Engineer: The target is a nucleoside deaminase from Alphaproteobacteria: MKKNLAAGLSRRRLFLAAGTFAAAFIQVRAPVVHATSGSDDFVQPDRATPEAYIERAFELRRQAVDRGDQAYGAAVVKDGKIIGQSQSLVVLDGDPTAHAEMSAIRDAARRVGRSGLRGATLYSSSRPCPMCEVAAFWAGIDGFHFGRGIEAGGAPRLCG

The starting minibinder is: SRDDRIFEMFLEGFERFLENGGRMSEAERQRLARRIARRFNLSGREVEAGARNFLRRVRRMLQ

Here is the predicted structure of the unmutated complex.
Amino acid sequence: MKKNLAAGLSRRRLFLAAGTFAAAFIQVRAPVVHATSGSDDFVQPDRATPEAYIERAFELRRQAVDRGDQAYGAAVVKDGKIIGQSQSLVVLDGDPTAHAEMSAIRDAARRVGRSGLRGATLYSSSRPCPMCEVAAFWAGIDGFHFGRGIEAGGAPRLCG
Amino acid sequence: SRDDRIFEMFLEGFERFLENGGRMSEAERQRLARRIARRFNLSGREVEAGARNFLRRVRRMLQ
């Protein structure tokens, strides 16, 4: 009969083994010294251009497709730097509202705080749905662009 | 939940670690960390937090 956690190991041995395993993923350096606002967690594009940010959104879209999620990607940009990004997480998270744009805004908020989102620009692989546009409005995002044509959606609105 | 799905991926990796006699190469570690980070769009700090959460949950289950 197969065991879920142990191949005949005692509880004490499993306890120690879990510690050894987990420690391999925990950095031993002093990360508190570089508690950054989030932009350091991303490889930034070589150029701070709308084209570069849209290409990032399409790269995230490809990753979503590769994972079997919906074909969408988005990045939130402020002061020429990506401060949050996501692919669609609808299937992965089992959450029908976890659109790429929604998740990118949430990712940015976690990294830079709510006030840090003011003045940011949203870049998406496709036109944001009404839900995601309203989320951008509440986030204080100044504008959004989408698609290969880098269409400007203007300032996000509560209704269209 | 998302946290539960991250936990499940770490748990799968831990099961392979046990099957390998408590060994994991640096290449295996990196592949698992990248796979988790990419699947859930995690930063390095978030992968670390996931590992800490994994450890806490497993040790609670062993009480």
């Amino acid at each position: 009969m197969k065991k879920n956690l142990a191949a005949g190991l005692s509880r004490r041995r499993l306890f120690l083994a879990a510690g050894t395993f987990a420690a391999a993923f925990i950095q031993v350096r002093a990360p508190v010294v570089h508690a950054t606002s989030g932009s350091d967690d991303f490889v930034q594009p070589d150029r701070a251009t709308p084209e570069a940010y849209i290409e990032r959104a399409f790269e995230l879209r490809r990753q979503a497709v590769d994972r079997g999620d919906q074909a969408y990607g988005a990045a939130v940009v402020k002061d020429g730097k990506i401060i949050g990004q996501s692919q669609s997480l609808v299937v992965l998270d089992g959450d029908p509202t976890a659109h790429a744009e929604m998740s990118a805004i949430r990712d940015a908020a976690r990294r830079v705080g709510r006030s840090g989102l003011r003045g940011a620009t949203l870049y998406s692989s496709s036109r944001p749905c009404p839900m995601c546009e309203v989320a951008a409005f509440w986030a204080g995002i100044d504008g959004f662009h989408f698609g290969r044509g880098i269409e400007a959606g203007g300032a996000p609105r509560l209704c269209g | 939940s998302r946290d539960d799905r991250i936990f499940e991926m770490f748990l799968e990796g831990f099961e392979r670690f046990l099957e390998n006699g408590g060994r994991m190469s640096e290449a295996e570690r990196q592949r698992l960390a990248r796979r988790i980070a990419r699947r859930f769009n995690l930063s390095g700090r978030e992968v670390e937090a996931g590992a800490r959460n994994f450890l806490r949950r497993v040790r609670r289950m062993l009480q």

Analyst: All the structures and effects on binding discussed here are model predictions, not laboratory measurements.

Engineer: What happens with N41T, F54W and R59L?

Analyst: Predicted binding is about the same. The binder repositions, and Thr41 lacks Asn41's hydrogen bond to the backbone of target Gln85. The larger Trp54 reaches target Ala18 and Ala22 as well as Phe21. Leu59 still lies against target Phe15 but cannot make arginine's hydrogen bond. Gains and losses may cancel, and the starting design stays.

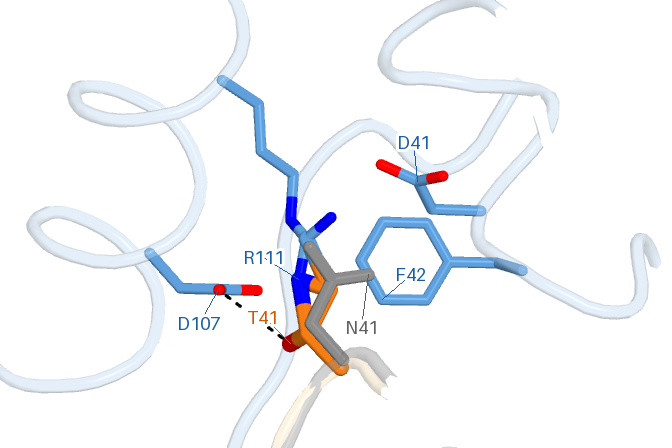
N41T in the new pose near target Asp41, Phe42, Asp107 and Arg111, with the old side chain gray, the new one orange and target residues blue. Here and below, any dashes link polar atoms that lie close in one sampled model; the text follows the consensus of the predictions, so the two can differ.

Engineer: And L11Y, E48N and F54I?

Analyst: That variant is a poorer predicted binder, with no reliable placement. Binder Leu11 has no steady contact to lose, but Glu48 meets target Ile26 and Gln27, and Phe54 meets target Phe21. A shorter side chain at 48 or the missing ring at 54 could be responsible.

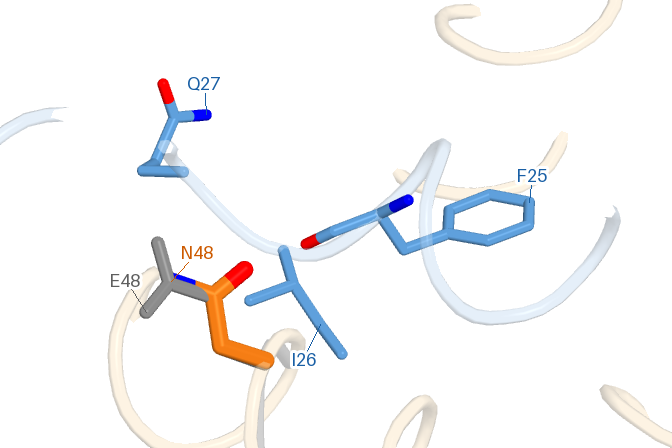
E48N overlaid on the earlier pose, with target Phe25, Ile26 and Gln27.

Engineer: How about R5E, E15L and N41G?

Analyst: They leave predicted binding essentially unchanged, though the binder moves. Its position 5 makes no steady contact either way. Leu15 meets target Leu5 where Glu15 met Asn4, and Gly41 gives up the bond to target Gln85, which seems dispensable in this design.

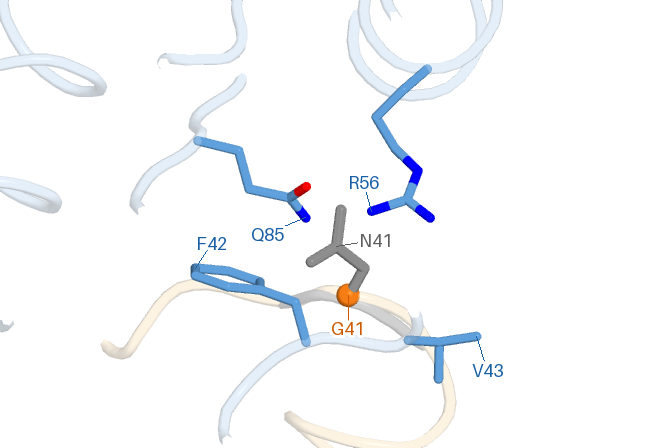
N41G in the new pose, with target Phe42, Val43, Arg56 and Gln85.

Engineer: Suppose R5E and N41G come with R2M instead?

Analyst: Again, no real change is expected. Methionine removes the like-charge pairing of binder Arg2 with target Arg110, but none of the new residues finds a steady partner in the altered pose. Relieving that repulsion is apparently not enough here.

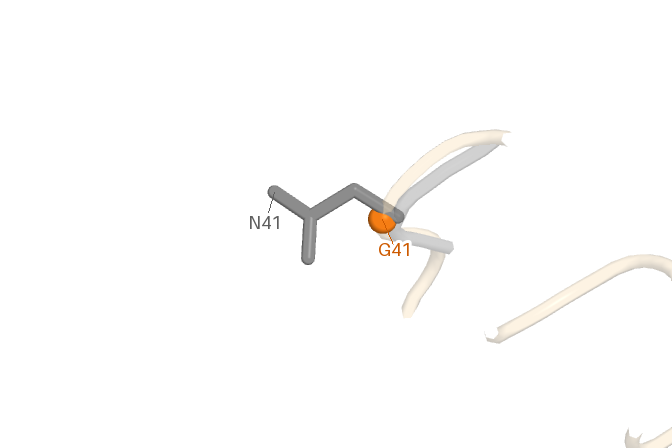
N41G in the new pose, with no target residue close enough to draw.

Engineer: What do F10M, L18F and R39W do?

Analyst: They are expected to hurt, and the complex becomes uncertain. In the starting design, binder Phe10 rests on target Phe25, Leu18 on target Leu14, and Arg39 on target Leu92. The replacements are hydrophobic but differently shaped, so they may fit these surfaces less well.

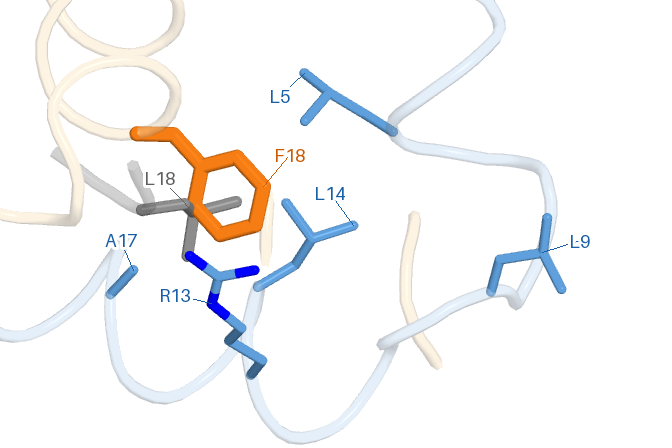
L18F with target Leu5, Leu9, Arg13, Leu14 and Ala17.

Engineer: What about R38W, S43Q and R45W?

Analyst: This variant is a comparable predicted binder. Neither tryptophan finds a steady partner, and Gln43 loses serine's contact with target Asp41. The binder settles differently, dropping its hydrogen bonds to target Gln85 and Gln27 at no evident cost.

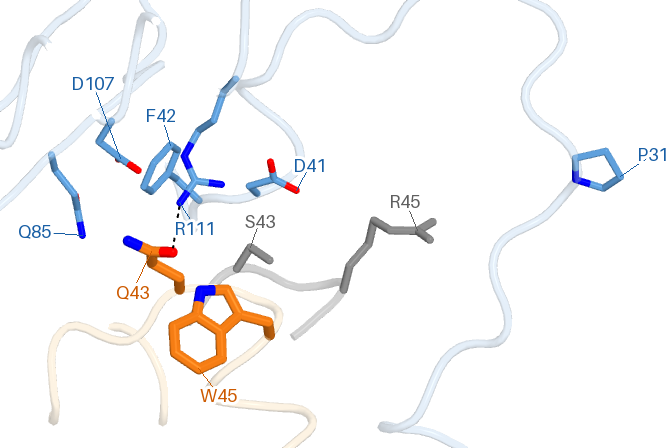
S43Q and R45W with target Pro31, Asp41, Phe42, Gln85, Asp107 and Arg111.

Engineer: And R2M with N41H and G44L?

Analyst: Together they are predicted to strengthen binding greatly, giving a new best design so far. In a changed pose, binder Met2 lies against target Gln63 and Arg67, and His41 trades the Gln85 bond for contact with target Arg56. Where Gly44 had no steady contact, Leu44 nestles against target Arg110 and Arg111, and its backbone hydrogen-bonds to target Asp107. Arginine's long aliphatic stem can suit such nonpolar neighbours.

Engineer: Does the rest of the binder respond?

Analyst: Its Asp3 and Arg34 gain salt bridges to target Arg67 and Asp41 respectively, and its Arg38 bonds to the backbone of target Asp40, while the bond to target Gln27 goes. R2M brought no gain in other company, so the credit belongs to the combination.

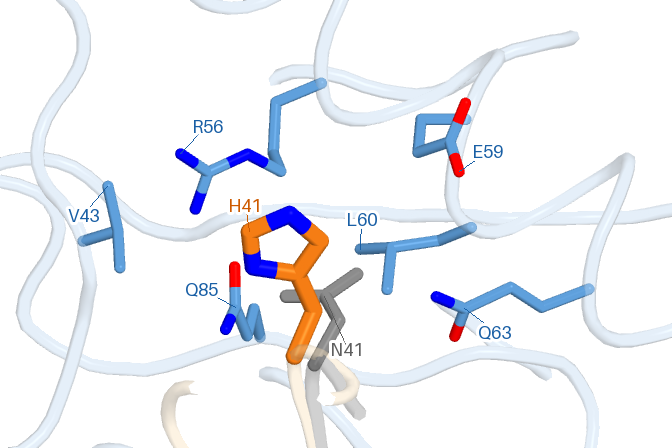
N41H in the new pose, with target Val43, Arg56, Glu59, Leu60, Gln63 and Gln85.

Engineer: From that design, how do L32F, A37V and L44D fare?

Analyst: They are expected to hurt badly, leaving no dependable pose. Aspartate might seem a match for target Arg110 and Arg111, but it removes the nonpolar surface that binder Leu44 offers them and sits near acidic target Asp107. Phe32 may also crowd the place Leu32 fills beside target Phe21 and Phe25. Binder Ala37 has no steady contact to lose.

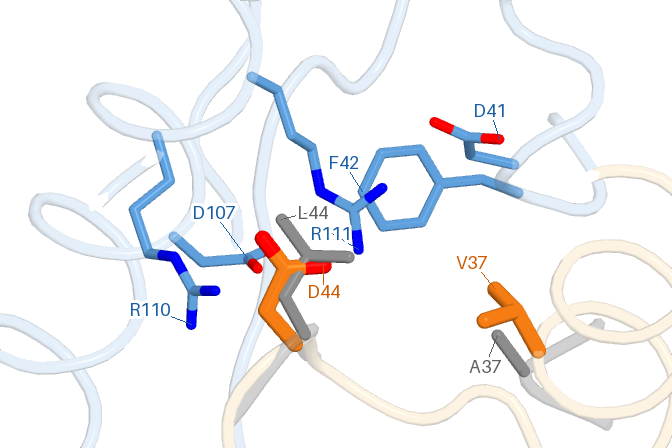
L44D and A37V overlaid on the earlier pose, with target Asp41, Phe42, Asp107, Arg110 and Arg111.

Engineer: What comes of M2L, E19Y and R38E?

Analyst: A much poorer predicted binder. It rearranges, and its previously unengaged position 19, now tyrosine, hydrogen-bonds to target Arg56 and Gln85. But Leu2 loses methionine's contacts, Glu38 loses arginine's hold on target Asp40 through Val43, and the salt bridges from binder Asp3 and Arg34 vanish. A negative charge plausibly suits that acidic stretch poorly.

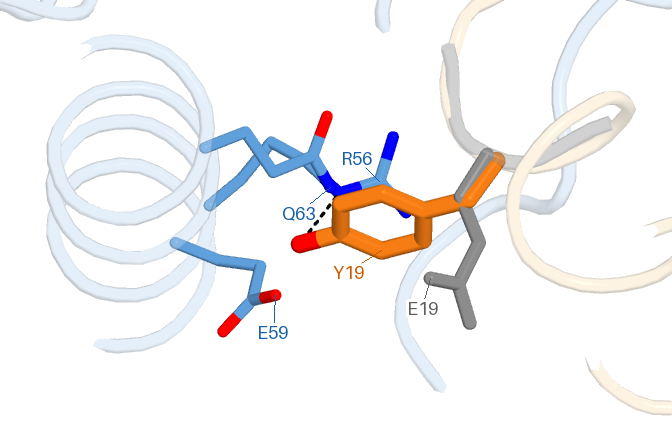
E19Y in the new pose, with target Arg56, Glu59 and Gln63.

Engineer: And R23D, S43H and E48S?

Analyst: Predicted binding weakens sharply, and the binder's placement is unclear. Serine cannot keep binder Glu48's salt bridge to target Arg110, and histidine may be awkward where Ser43 meets target Asp107. Binder Arg23 has no steady contact, so its role is unexplained.

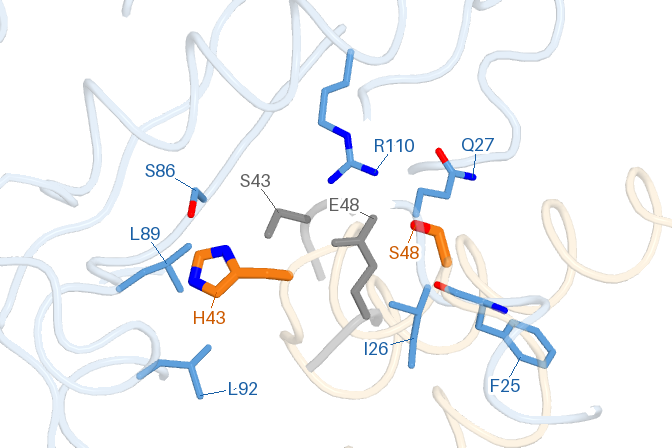
S43H and E48S overlaid on the earlier pose, with target Phe25, Ile26, Gln27, Ser86, Leu89, Leu92 and Arg110.

Engineer: What is the outlook for I6L, L32V and L55Y?

Analyst: This is a far poorer predicted binder, without a trustworthy pose. Binder Leu55 fits against target Ala18, Gly19 and Ala22, a shallow helical surface where tyrosine may be too large. Val32 may fall short of target Phe21 and Phe25. Binder Ile6 only grazes target Arg67.

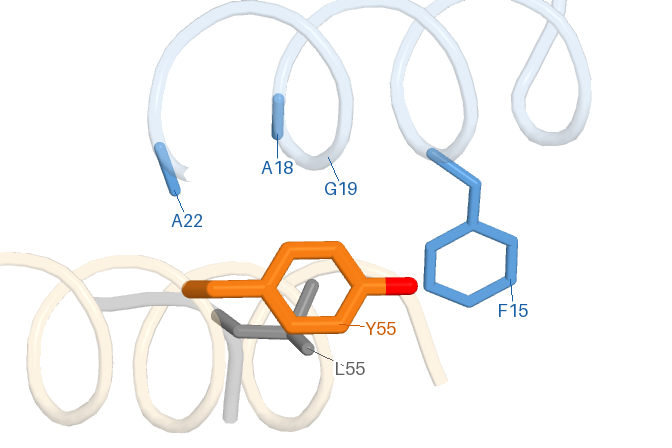
L55Y with target Phe15, Ala18, Gly19 and Ala22.

Engineer: How about M2H, F14Y and H41Q?

Analyst: They are predicted to weaken binding substantially, despite new hydrogen bonds. Binder Tyr14 keeps phenylalanine's contacts and bonds to the backbone of target Leu14, while Gln41 bonds to target Val43, Arg56 and Gln85. However, His2 only brushes target Gln63 and Arg67. Binder Phe10 loses target Phe21, Arg38 loses its packing against target Phe42, and Phe40 loses its backbone bond to target Gln63. Those losses may outweigh the polar gains.

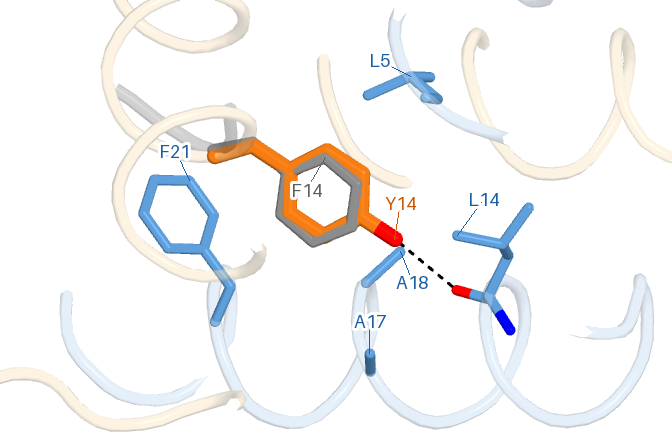
F14Y with target Leu5, Leu14, Ala17, Ala18 and Phe21.

Engineer: And F17Y, R29Q and A37V?

Analyst: That variant is a much better predicted binder and becomes the best design so far. Binder Val37 reaches target Phe42, which alanine did not steadily touch. Gln29 keeps arginine's contacts with target Ala24 and Phe25 and adds a hydrogen bond to the Ala24 backbone. Tyr17 holds target Ala17 and Phe21 but lets go of Thr20. Binder Leu32 also loses target Phe21, and Glu46 its bond to target Gln87. The added packing and backbone bond plausibly dominate, though A37V also appeared in a much poorer predicted binder, and no substitution is isolated.

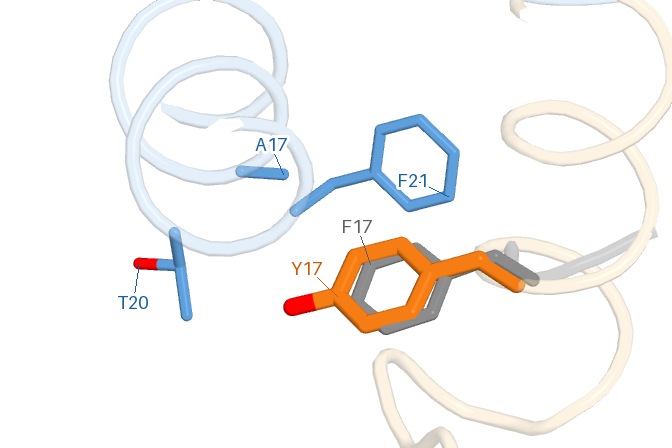
F17Y with target Ala17, Thr20 and Phe21.

Engineer: Building on that, what about R34E, L42V and R52S?

Analyst: They are expected to hurt severely, and no convincing complex emerges. Glu34 puts a like charge where binder Arg34 pairs with target Asp41. Ser52 probably cannot reach target Ile26 as arginine does. Binder Leu42 bonds to target Arg111 through its backbone, which a beta-branched valine might reshape.

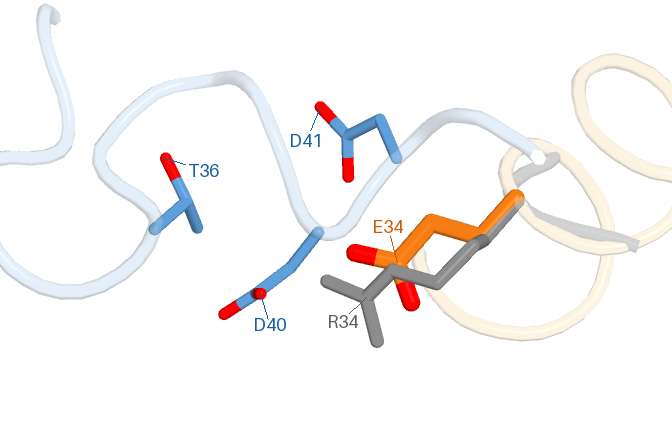
R34E overlaid on the earlier pose, with target Thr36, Asp40 and Asp41.

Engineer: What if L42V comes with L32V and R34H?

Analyst: Predicted binding again falls steeply, with the pose in doubt. Histidine, shorter and mostly neutral, is unlikely to preserve the salt bridge to target Asp41, and Val32 may lose target Phe25. Both this variant and the previous one alter binder positions 34 and 42, so their effects cannot be separated.

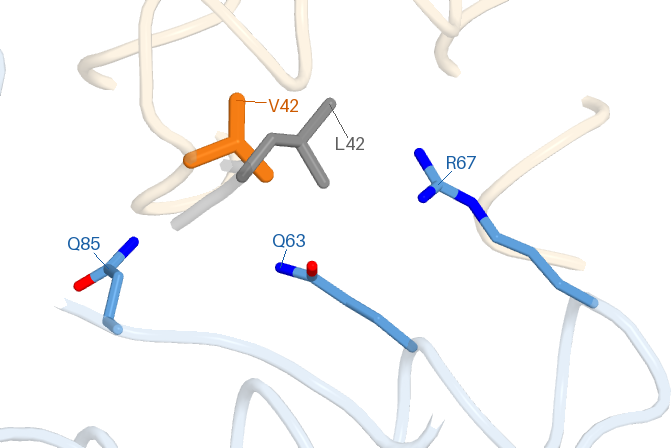
L42V with target Gln63, Arg67 and Gln85.

Engineer: And Y17P, L32H and L42F?

Analyst: These make a far poorer predicted binder with no settled placement. Proline removes the ring facing target Ala17 and Phe21 and probably disrupts the binder's first helix. His32 puts a polar group beside target Phe25, and Phe42 may disturb the binder loop that bonds to target Arg111.

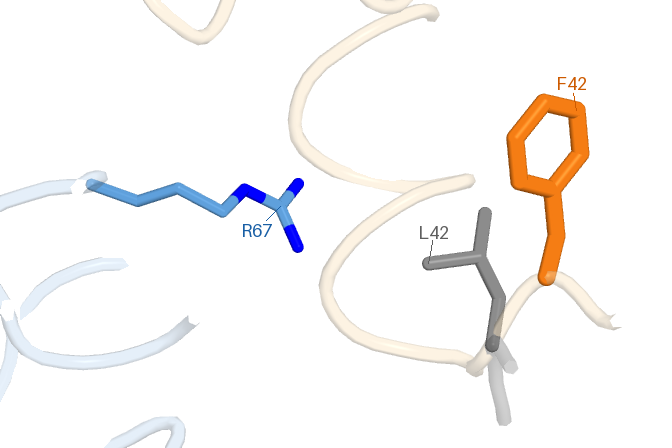
L42F overlaid on the earlier pose, with target Arg67.

Engineer: Which design is best overall?

Analyst: The one carrying R2M, F17Y, R29Q, A37V, N41H and G44L. It is a far better predicted binder than the start, with a confidently modelled interface.

Its sequence is: SMDDRIFEMFLEGFERYLENGGRMSEAEQQRLARRIVRRFHLSLREVEAGARNFLRRVRRMLQ

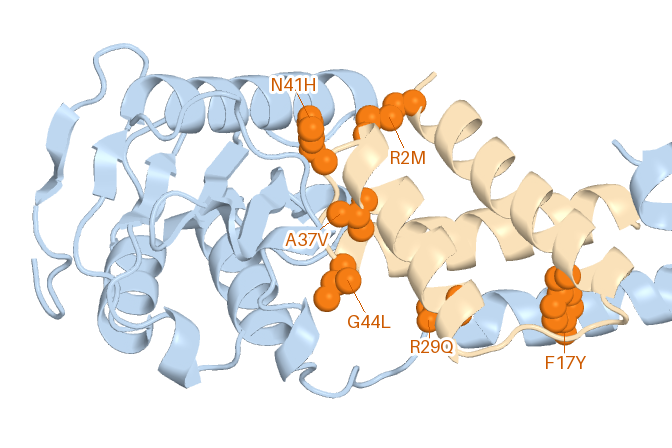
The final complex, with the target pale blue, the binder pale orange and side chains that differ from the start as orange spheres.

Engineer: So what does this target want from a binder?

Analyst: The predictions favor hydrophobic cover along the target helix from Leu14 to Phe25: aromatic rings at binder positions 10, 14, 17 and 54, leucines at 18, 32 and 55, and a hydrogen-bonding glutamine at 29. On the more polar surface, they favor binder Met2 against target Gln63 and Arg67, Val37 against target Phe42, His41 against target Arg56, and Leu44 against target Arg110 and Arg111, with Leu42's backbone bonding to target Arg111.

They also favor complementary charges: binder Arg34 and Arg38 by target Asp40 and Asp41, binder Arg45 by target Asp93, binder Asp3 and Glu46 by target Arg67, and binder Glu48 by target Arg110.

They disfavor variants that put acids at binder positions 34, 38 or 44, replace Leu32 or Leu42, enlarge Leu55, put proline in the first helix, or gain hydrogen bonds at the expense of established packing. Since the substitutions all come in groups, these individual preferences remain inferences.